# Shaping a minibinder against a reactive intermediate/imine deaminase

The target is a reactive intermediate/imine deaminase from Bacteria candidate phyla: MRPEIVFTKAAPKTGFSEGQESPIAQGVKCGDFVFVSGQGPLDPVTRQVVSDDLAEQTRVTLDNVNKVLEAAGTSLANVVKVGVFLRDMKDFDTFNRVFREYFKGVQPARTTVEAAAPRQGVNVEIDAIAWVPR

The starting design is an 82-residue minibinder: GLSPEERAKFRAGAEAAGEFVAGMEPDFSYAIQSLDRDDDGTITARVRVYPSDVGPDSDDPDARTYYLRFQDNNPDNFRIRE

Predicted structure:
Amino acid sequence: MRPEIVFTKAAPKTGFSEGQESPIAQGVKCGDFVFVSGQGPLDPVTRQVVSDDLAEQTRVTLDNVNKVLEAAGTSLANVVKVGVFLRDMKDFDTFNRVFREYFKGVQPARTTVEAAAPRQGVNVEIDAIAWVPR
Amino acid sequence: GLSPEERAKFRAGAEAAGEFVAGMEPDFSYAIQSLDRDDDGTITARVRVYPSDVGPDSDDPDARTYYLRFQDNNPDNFRIRE
């Protein structure tokens, strides 16, 4: 069983260092699961941070995660694990409100930590593991 | 087969995927070697990736062939394997 790279034009590419190509895929499917690289609140076309509002950043970030999941043949409904990185834990309740809306009826496993993102203006980053139905 | 409209759309998609896999290494090029519909109806492409100083048919050990499947026949969504 060999992993497949998952790629979509609908989500932004990430993982760039200055002057270098990205060493990561948007997602990797292996067996029955897809592993989605950390997404941020970037507009998929302009690659710019869309807002300084944490709730809006969370929505765009989850929409980007879902775009990669759809390219793998699944969706947020099948997410089993989420990693969440918040720049400031003061935003936890705001984040959790949006998360609850997006994952109504799903209840994935989750780790949430405080961490700086590598890009200015990014206040949330999210990765995911989802089950891919056959 | 592909209709002319499908061929144009999925050719553009296959070129985007080719640019992605060729861009993983400096000075590599790509060529789309096939674009067709499999028996299950899924549109697929075969993409050769090779050092730019040789051709797509080269035996160069760094040349690779990638197989693309378009998820739900969406030209923007790819699953790519060697």
């Amino acid at each position: 069983m060999r992993p497949e790279i998952v790629f979509t034009k609908a989500a932004p590419k990430t993982g760039f260092s200055e002057g270098q190509e990205s060493p990561i895929a948007q997602g990797v499917k292996c067996g029955d699961f897809v592993f989605v690289s950390g997404q941020g609140p970037l507009d998929p076309v302009t690659r710019q941070v869309v807002s300084d509002d944490l709730a809006e950043q969370t929505r765009v970030t989850l929409d980007n995660v879902n775009k990669v999941l759809e390219a793998a043949g699944t969706s947020l409904a099948n997410v089993v694990k989420v990693g969440v990185f918040l720049r400031d834990m003061k935003d936890f309740d705001t984040f959790n409100r949006v998360f609850r809306e997006y994952f109504k009826g799903v209840q994935p496993a989750r780790t949430t930590v405080e961490a700086a993102a590598p890009r200015q203006g990014v206040n949330v980053e999210i990765d995911a593991i989802a089950w891919v139905p056959r | 087969g592909l209709s002319p409209e499908e061929r144009a759309k999925f050719r553009a998609g296959a070129e985007a995927a080719g640019e992605f896999v060729a861009g993983m290494e400096p000075d590599f090029s790509y060529a789309i070697q096939s674009l067709d519909r499999d028996d299950d109806g899924t549109i697929t492409a075969r993409v050769r990736v090779y050092p730019s100083d040789v051709g797509p048919d080269s035996d160069d050990p760094d040349a690779r062939t990638y197989y693309l499947r378009f998820q739900d026949n969406n030209p923007d969504n790819f699953r790519i394997r060697e």

The site centers on a target strand running from Glu4 to Thr8, followed by Lys9 in a loop. Nearby, a target helix ends at Ala71 and Ala72, leading into Gly73. The binder lays its fourth strand alongside the target strand, with Phe78 and Ile80 making backbone hydrogen bonds to target Phe7 and Ile5, respectively.

All structures and binding effects described here come from computer prediction, not from experiments. Each design mutates the current lead, the best binder so far, beginning with the starting sequence.

## Design 1: Met24Arg

Met24, in the binder's first helix, only grazes target Ile5 and Glu21. Replacing it with arginine is predicted to be neutral, so the lead is unchanged. The arginine just brushes target Ile5, which suggests that neither side chain is engaged enough to matter.

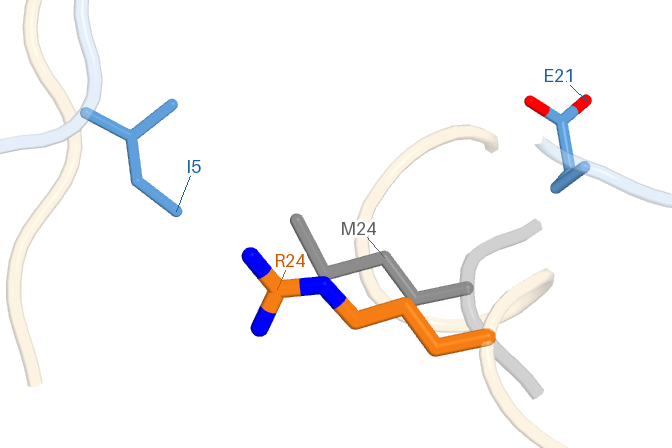
Met24Arg near target Ile5 and Glu21, with the old side chain in gray, the new one in orange and target residues in blue. Each close-up shows one of several predicted models, with close polar atoms joined by dashes; the text counts only contacts that most of the models share.

## Design 2: Gln71His

Binder Gln71 sits in a loop, resting against target Ala71, Ala72 and Gly73. With histidine there, predicted affinity is far lower, and the mutation is dropped. No reliable bound structure emerges, but a rigid ring may fit this helix end less well than flexible glutamine.

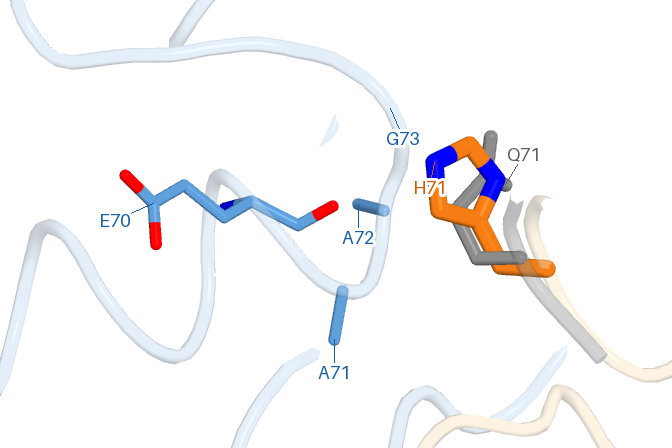
Gln71His beside target Glu70, Ala71, Ala72 and Gly73.

## Design 3: Asn77Phe

On the binder's fourth strand, Asn77 hydrogen-bonds to target Thr8 and touches target Ala71. Phenylalanine is predicted to destabilize the complex severely and is not kept. The binder can no longer be placed with confidence, plausibly because the ring adds bulk and cannot make that hydrogen bond.

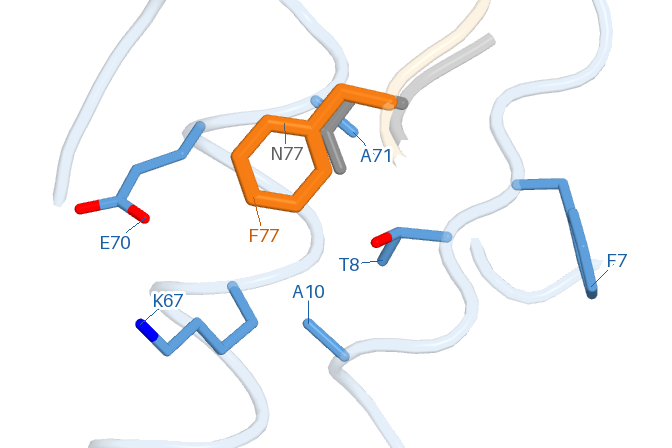
Asn77Phe among target Phe7, Thr8, Glu70 and Ala71.

## Design 4: Arg81Tyr

Farther along that strand, Arg81 makes glancing contact with target Glu4. The tyrosine variant is expected to be a much weaker binder and is set aside. Its binding mode is uncertain. Losing a positive charge near the glutamate could matter, though so faint a contact hardly explains so large an effect.

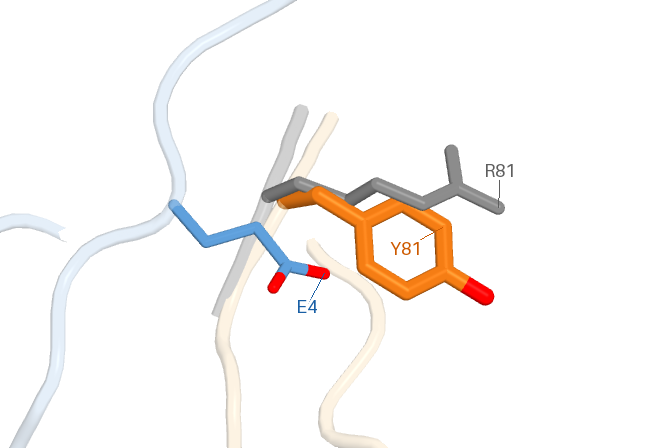
Arg81Tyr near target Glu4, with the variant overlaid on the earlier design's pose.

## Design 5: Asn77Lys

Lysine now replaces Asn77, the binder's link to target Thr8 and Ala71. The mutation is predicted to be strongly deleterious, and the starting design remains the lead. There is no trustworthy complex to inspect, but a long, charged side chain probably cannot reproduce asparagine's short-range hydrogen bond.

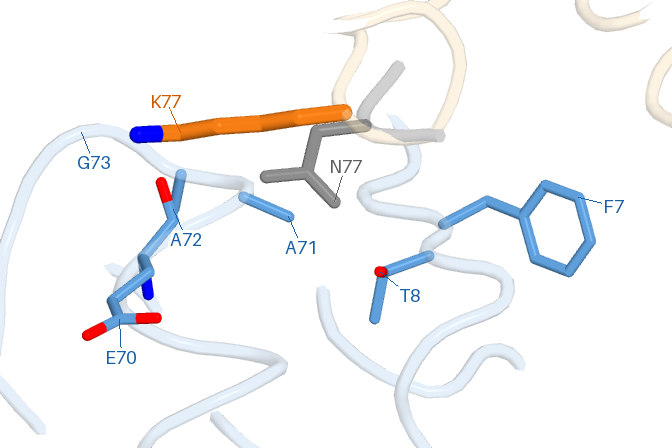
Asn77Lys overlaid on the earlier design's pose, near target Phe7, Thr8, Glu70 and Ala71.

## Design 6: Arg79Ile

Arg79, on the binder's fourth strand, forms a salt bridge with target Glu4 but also lies near the positive charge of target Lys29. Isoleucine is predicted to stabilize the complex, and this design becomes the current lead.

Ile79 nestles against target Glu4 and Val6, while Arg69, on the binder's third strand, takes over the salt bridge. Arg69 also sits near target Lys29, so relief from repulsion is at best a partial explanation. More likely, a strand-friendly, branched side chain adds hydrophobic contact while the charge pairing survives.

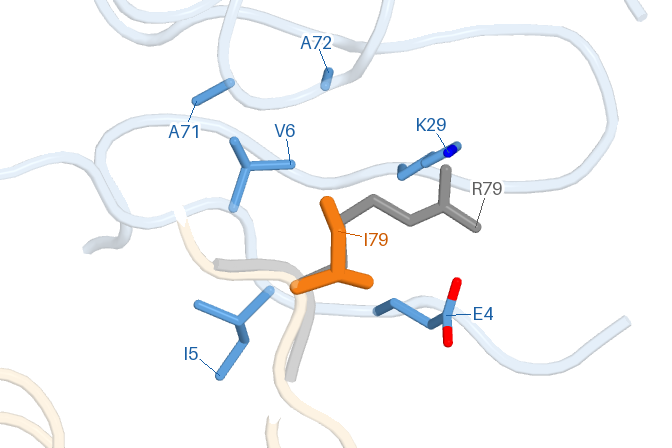
Arg79Ile with target Glu4, Val6 and Lys29.

## Design 7: Gln71His

Histidine is tried on the Ile79 background, where binder Gln71 still meets target Ala71, Ala72 and Gly73. Predicted affinity is lower, so glutamine stays. Histidine reaches target Ala71 and Gly73 but loses Ala72, consistent with a poorer fit around the helix end.

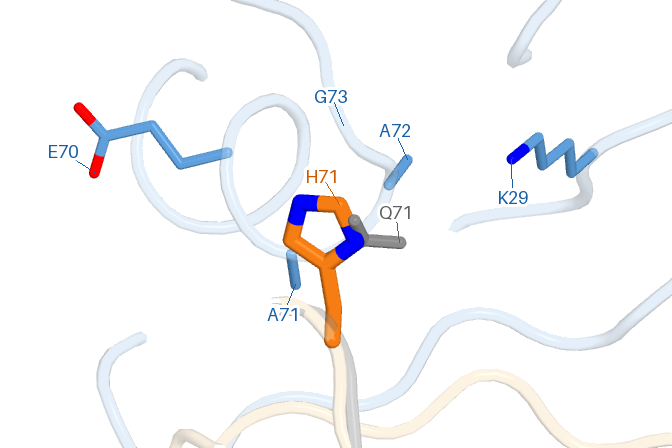
Gln71His with target Lys29 and Glu70 through Gly73.

## Design 8: Ala16Asp

In the current lead, Ala16 of the first helix touches target Lys9. Changing it to aspartate is predicted to be beneficial, and Asp16 is carried forward with Ile79. It keeps the contact and adds a salt bridge to the lysine, the likely source of the gain.

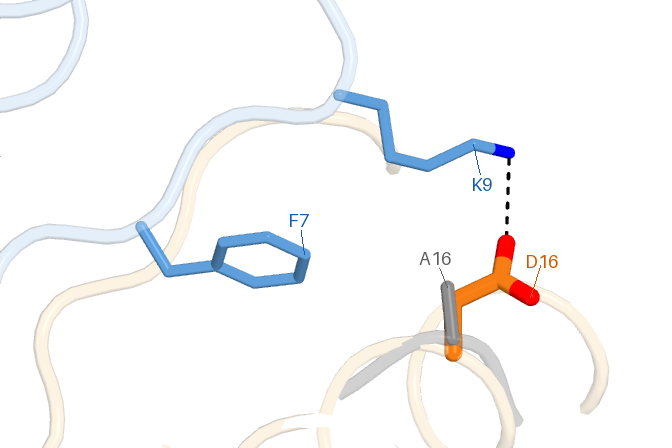
Ala16Asp next to target Phe7 and Lys9.

## Design 9: Ala17Ile

The next binder residue, Ala17, lies against target Phe7. Isoleucine leaves predicted affinity about the same and is not adopted. It also touches that ring, but binder Phe20 loses its packing with target Ile5 and Phe7, as does binder Ile80 with Ile5. Binder Met24 picks up target Glu21. The added bulk seems to rearrange contacts without a net benefit.

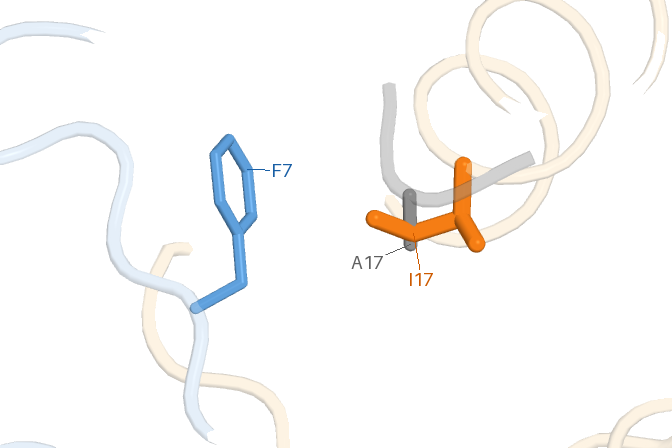
Ala17Ile beside target Phe7.

## Design 10: Asn77Gln

Glutamine keeps the amide that binder Asn77 offers to target Thr8, on a side chain one carbon longer. Predicted affinity is much lower, and the lead keeps asparagine.

Gln77 still touches target Thr8 and Ala71, but the hydrogen bond is gone. Elsewhere in the binder, Asp76 loses its backbone hydrogen bond to target Thr8, Arg69 its salt bridge, and Gln71 its contact with target Gly73. Together with the phenylalanine and lysine variants, this suggests that both the amide and its exact reach matter.

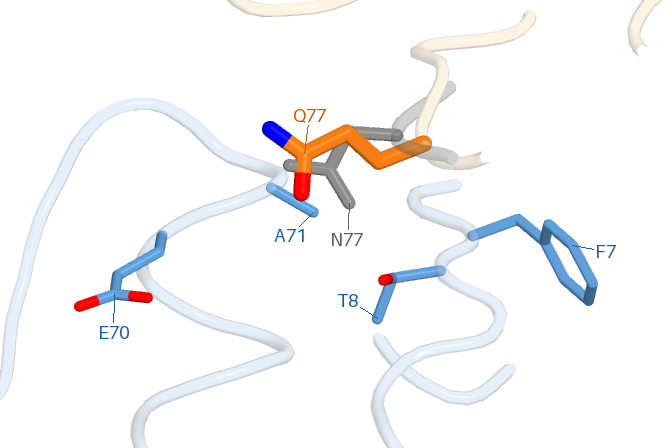
Asn77Gln with target Phe7, Thr8, Glu70 and Ala71.

## Design 11: Gln71His

With Asp16 and Ile79 in place, binder Gln71 contacts target Ala71 and Gly73. Histidine is predicted to destabilize this complex greatly and is again discarded. It touches the same residues, and binder Glu82 even gains a backbone hydrogen bond to target Arg2, so the contacts do not explain the drop.

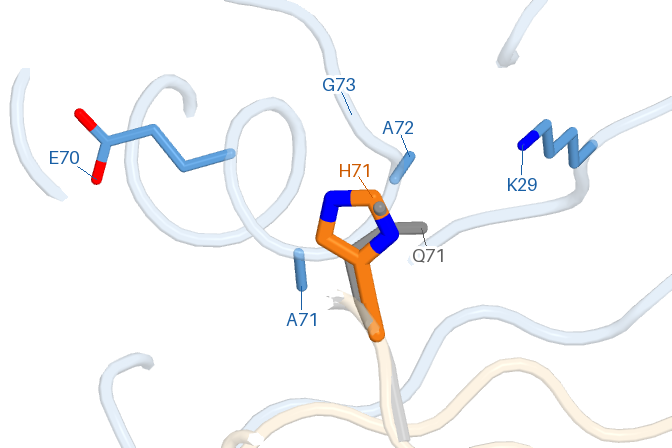
Gln71His near target Ala71, Ala72 and Gly73.

## Design 12: Phe78Met

Binder Phe78 pairs its backbone with target Phe7 and also leans against that residue. The methionine variant is expected to be a stronger binder and takes over as the lead. Met78 preserves these interactions, while binder Asp16 and Ile80 now reach target Phe7 too. A slimmer, more flexible side chain may let its neighbors close in around the ring.

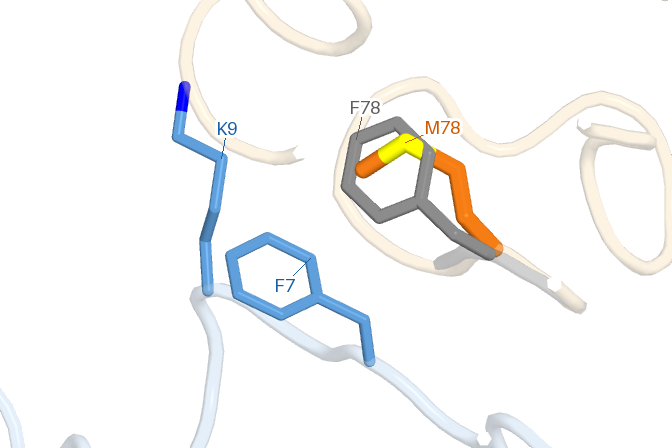
Phe78Met alongside target Phe7 and Lys9.

## Design 13: Phe20Tyr

From the binder's first helix, Phe20 covers a hydrophobic patch of target Ile5, Phe7 and Ala25. Adding a hydroxyl to make tyrosine is predicted to be deleterious, so the lead stands.

Tyr20 keeps target Phe7 and hydrogen-bonds to the backbone of target Gln26, leaving Ile5 and Ala25 to binder Met24. Binder Asp16 and Ile80 both lose target Phe7. The new bond apparently does not repay the disturbed packing.

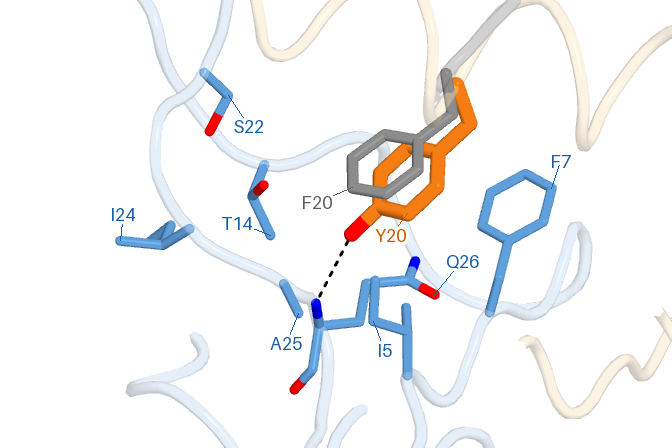
Phe20Tyr among target Ile5, Phe7, Ala25 and Gln26.

## Design 14: Phe20Ile

Isoleucine offers the same target patch a smaller hydrophobic side chain than binder Phe20. This design is expected to be a weaker binder and is not retained. Ile20 reaches only target Phe7, and binder Ala17 and Ile80 lose touch with that ring. Isoleucine is probably too short to span the patch.

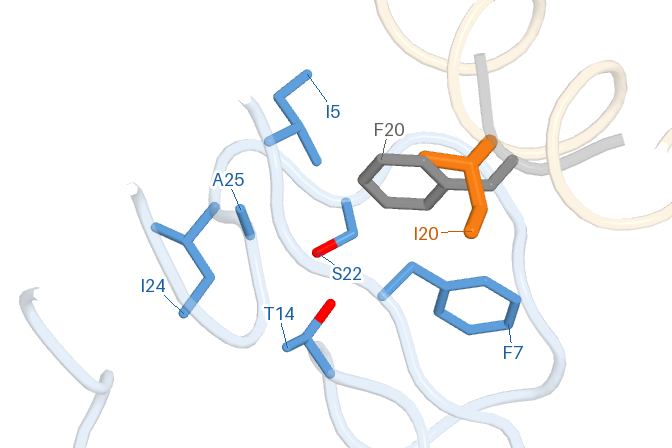
Phe20Ile with target Ile5, Phe7 and Ala25.

## Design 15: Phe20Tyr + Val21Leu + Ser34Ala + Met78Ile

Binder Phe20 contacts target Ile5, Phe7 and Ala25, and binder Met78 pairs with target Phe7. Val21 in the binder's first helix and Ser34 in its first strand have no lasting contact with the target. Together, the mutations give higher predicted affinity, and all four enter the lead.

Tyr20 rests on target Phe7 and now hydrogen-bonds to the backbone of target Ile24. Ile78 retains methionine's interactions, Leu21 and Ala34 stay off the interface, and binder Ile80 loses target Phe7. Since tyrosine alone is predicted to be deleterious, its companions may reposition it or outweigh its cost. No single mutation can be credited.

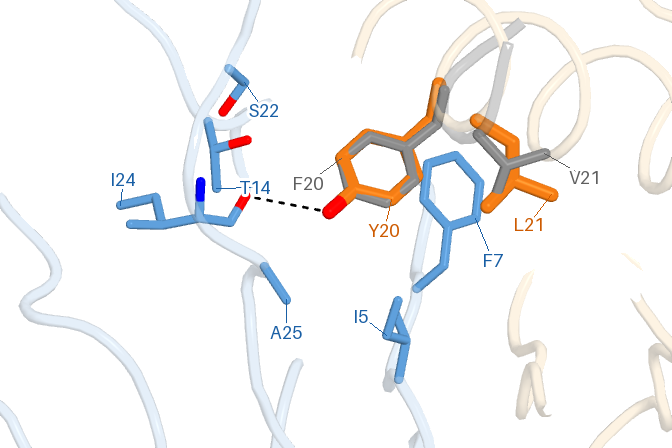
Phe20Tyr + Val21Leu near target Ile5, Phe7, Ile24 and Ala25.

## Design 16: Ala17Leu + Arg69Thr + Ile79Glu + Arg81Lys

In the current lead, Ala17 touches target Phe7, Arg69 forms a salt bridge with target Glu4, and Arg81 lies against that glutamate. Binder Ile79 contacts target Glu4, Val6 and Lys29. The combination is predicted to destabilize the complex sharply, leaving the lead as it is.

No dependable bound arrangement is found. Removing the salt bridge while putting a negative charge beside target Glu4 is a plausible cause, but the individual effects cannot be separated.

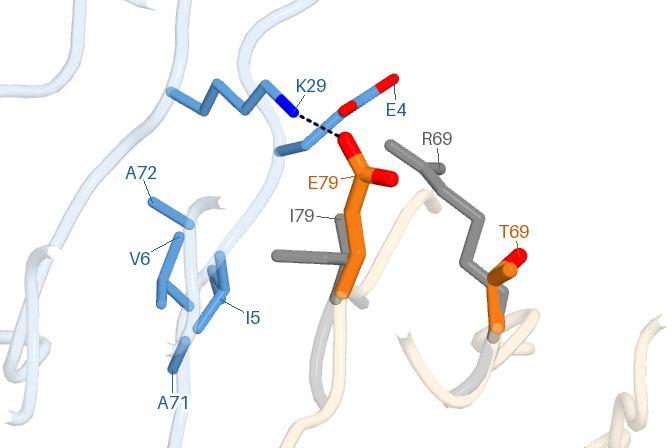
Ile79Glu + Arg69Thr with target Glu4, Val6 and Lys29.

## What this target wants from a binder

The best design overall is design 15: GLSPEERAKFRAGAEDAGEYLAGMEPDFSYAIQALDRDDDGTITARVRVYPSDVGPDSDDPDARTYYLRFQDNNPDNIIIRE

It carries Ala16Asp + Phe20Tyr + Val21Leu + Ser34Ala + Phe78Ile + Arg79Ile relative to the start. Its predicted affinity is far higher, and its interface is modelled with confidence.

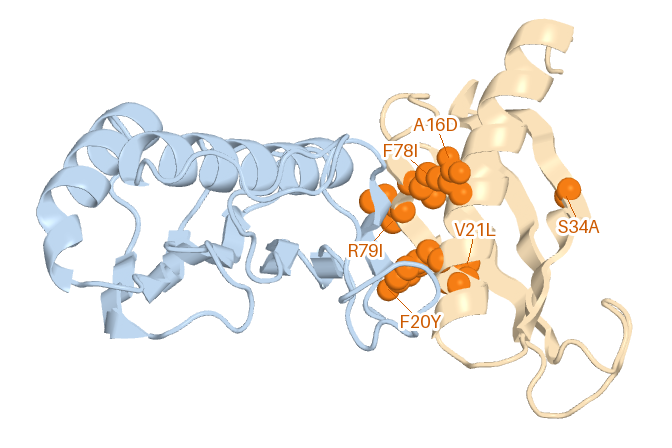
The whole final complex, with the target in pale blue, the binder in pale orange and side chains that differ from the start as orange spheres.

The predictions favor a binder strand that pairs with the target's backbone through positions 78 and 80. On that strand, they prefer asparagine at 77 to hydrogen-bond with target Thr8, a nonaromatic hydrophobic residue at 78 against target Phe7, and isoleucine at 79 over target Val6.

On the binder's helix, they favor aspartate at 16 facing target Lys9 and an aromatic ring at 20 against target Phe7. Tyrosine comes out ahead at 20 only with its accompanying mutations, and alanine suffices at 17. Glutamine at binder position 71 suits the target's helix end, and the binder's arginines at 69 and 81 appear worth keeping near target Glu4.

The predictions argue against histidine at 71, longer or bulkier residues at 77, isoleucine at 20 and tyrosine at 81. More tentatively, they disfavor making the binder more negative opposite target Glu4.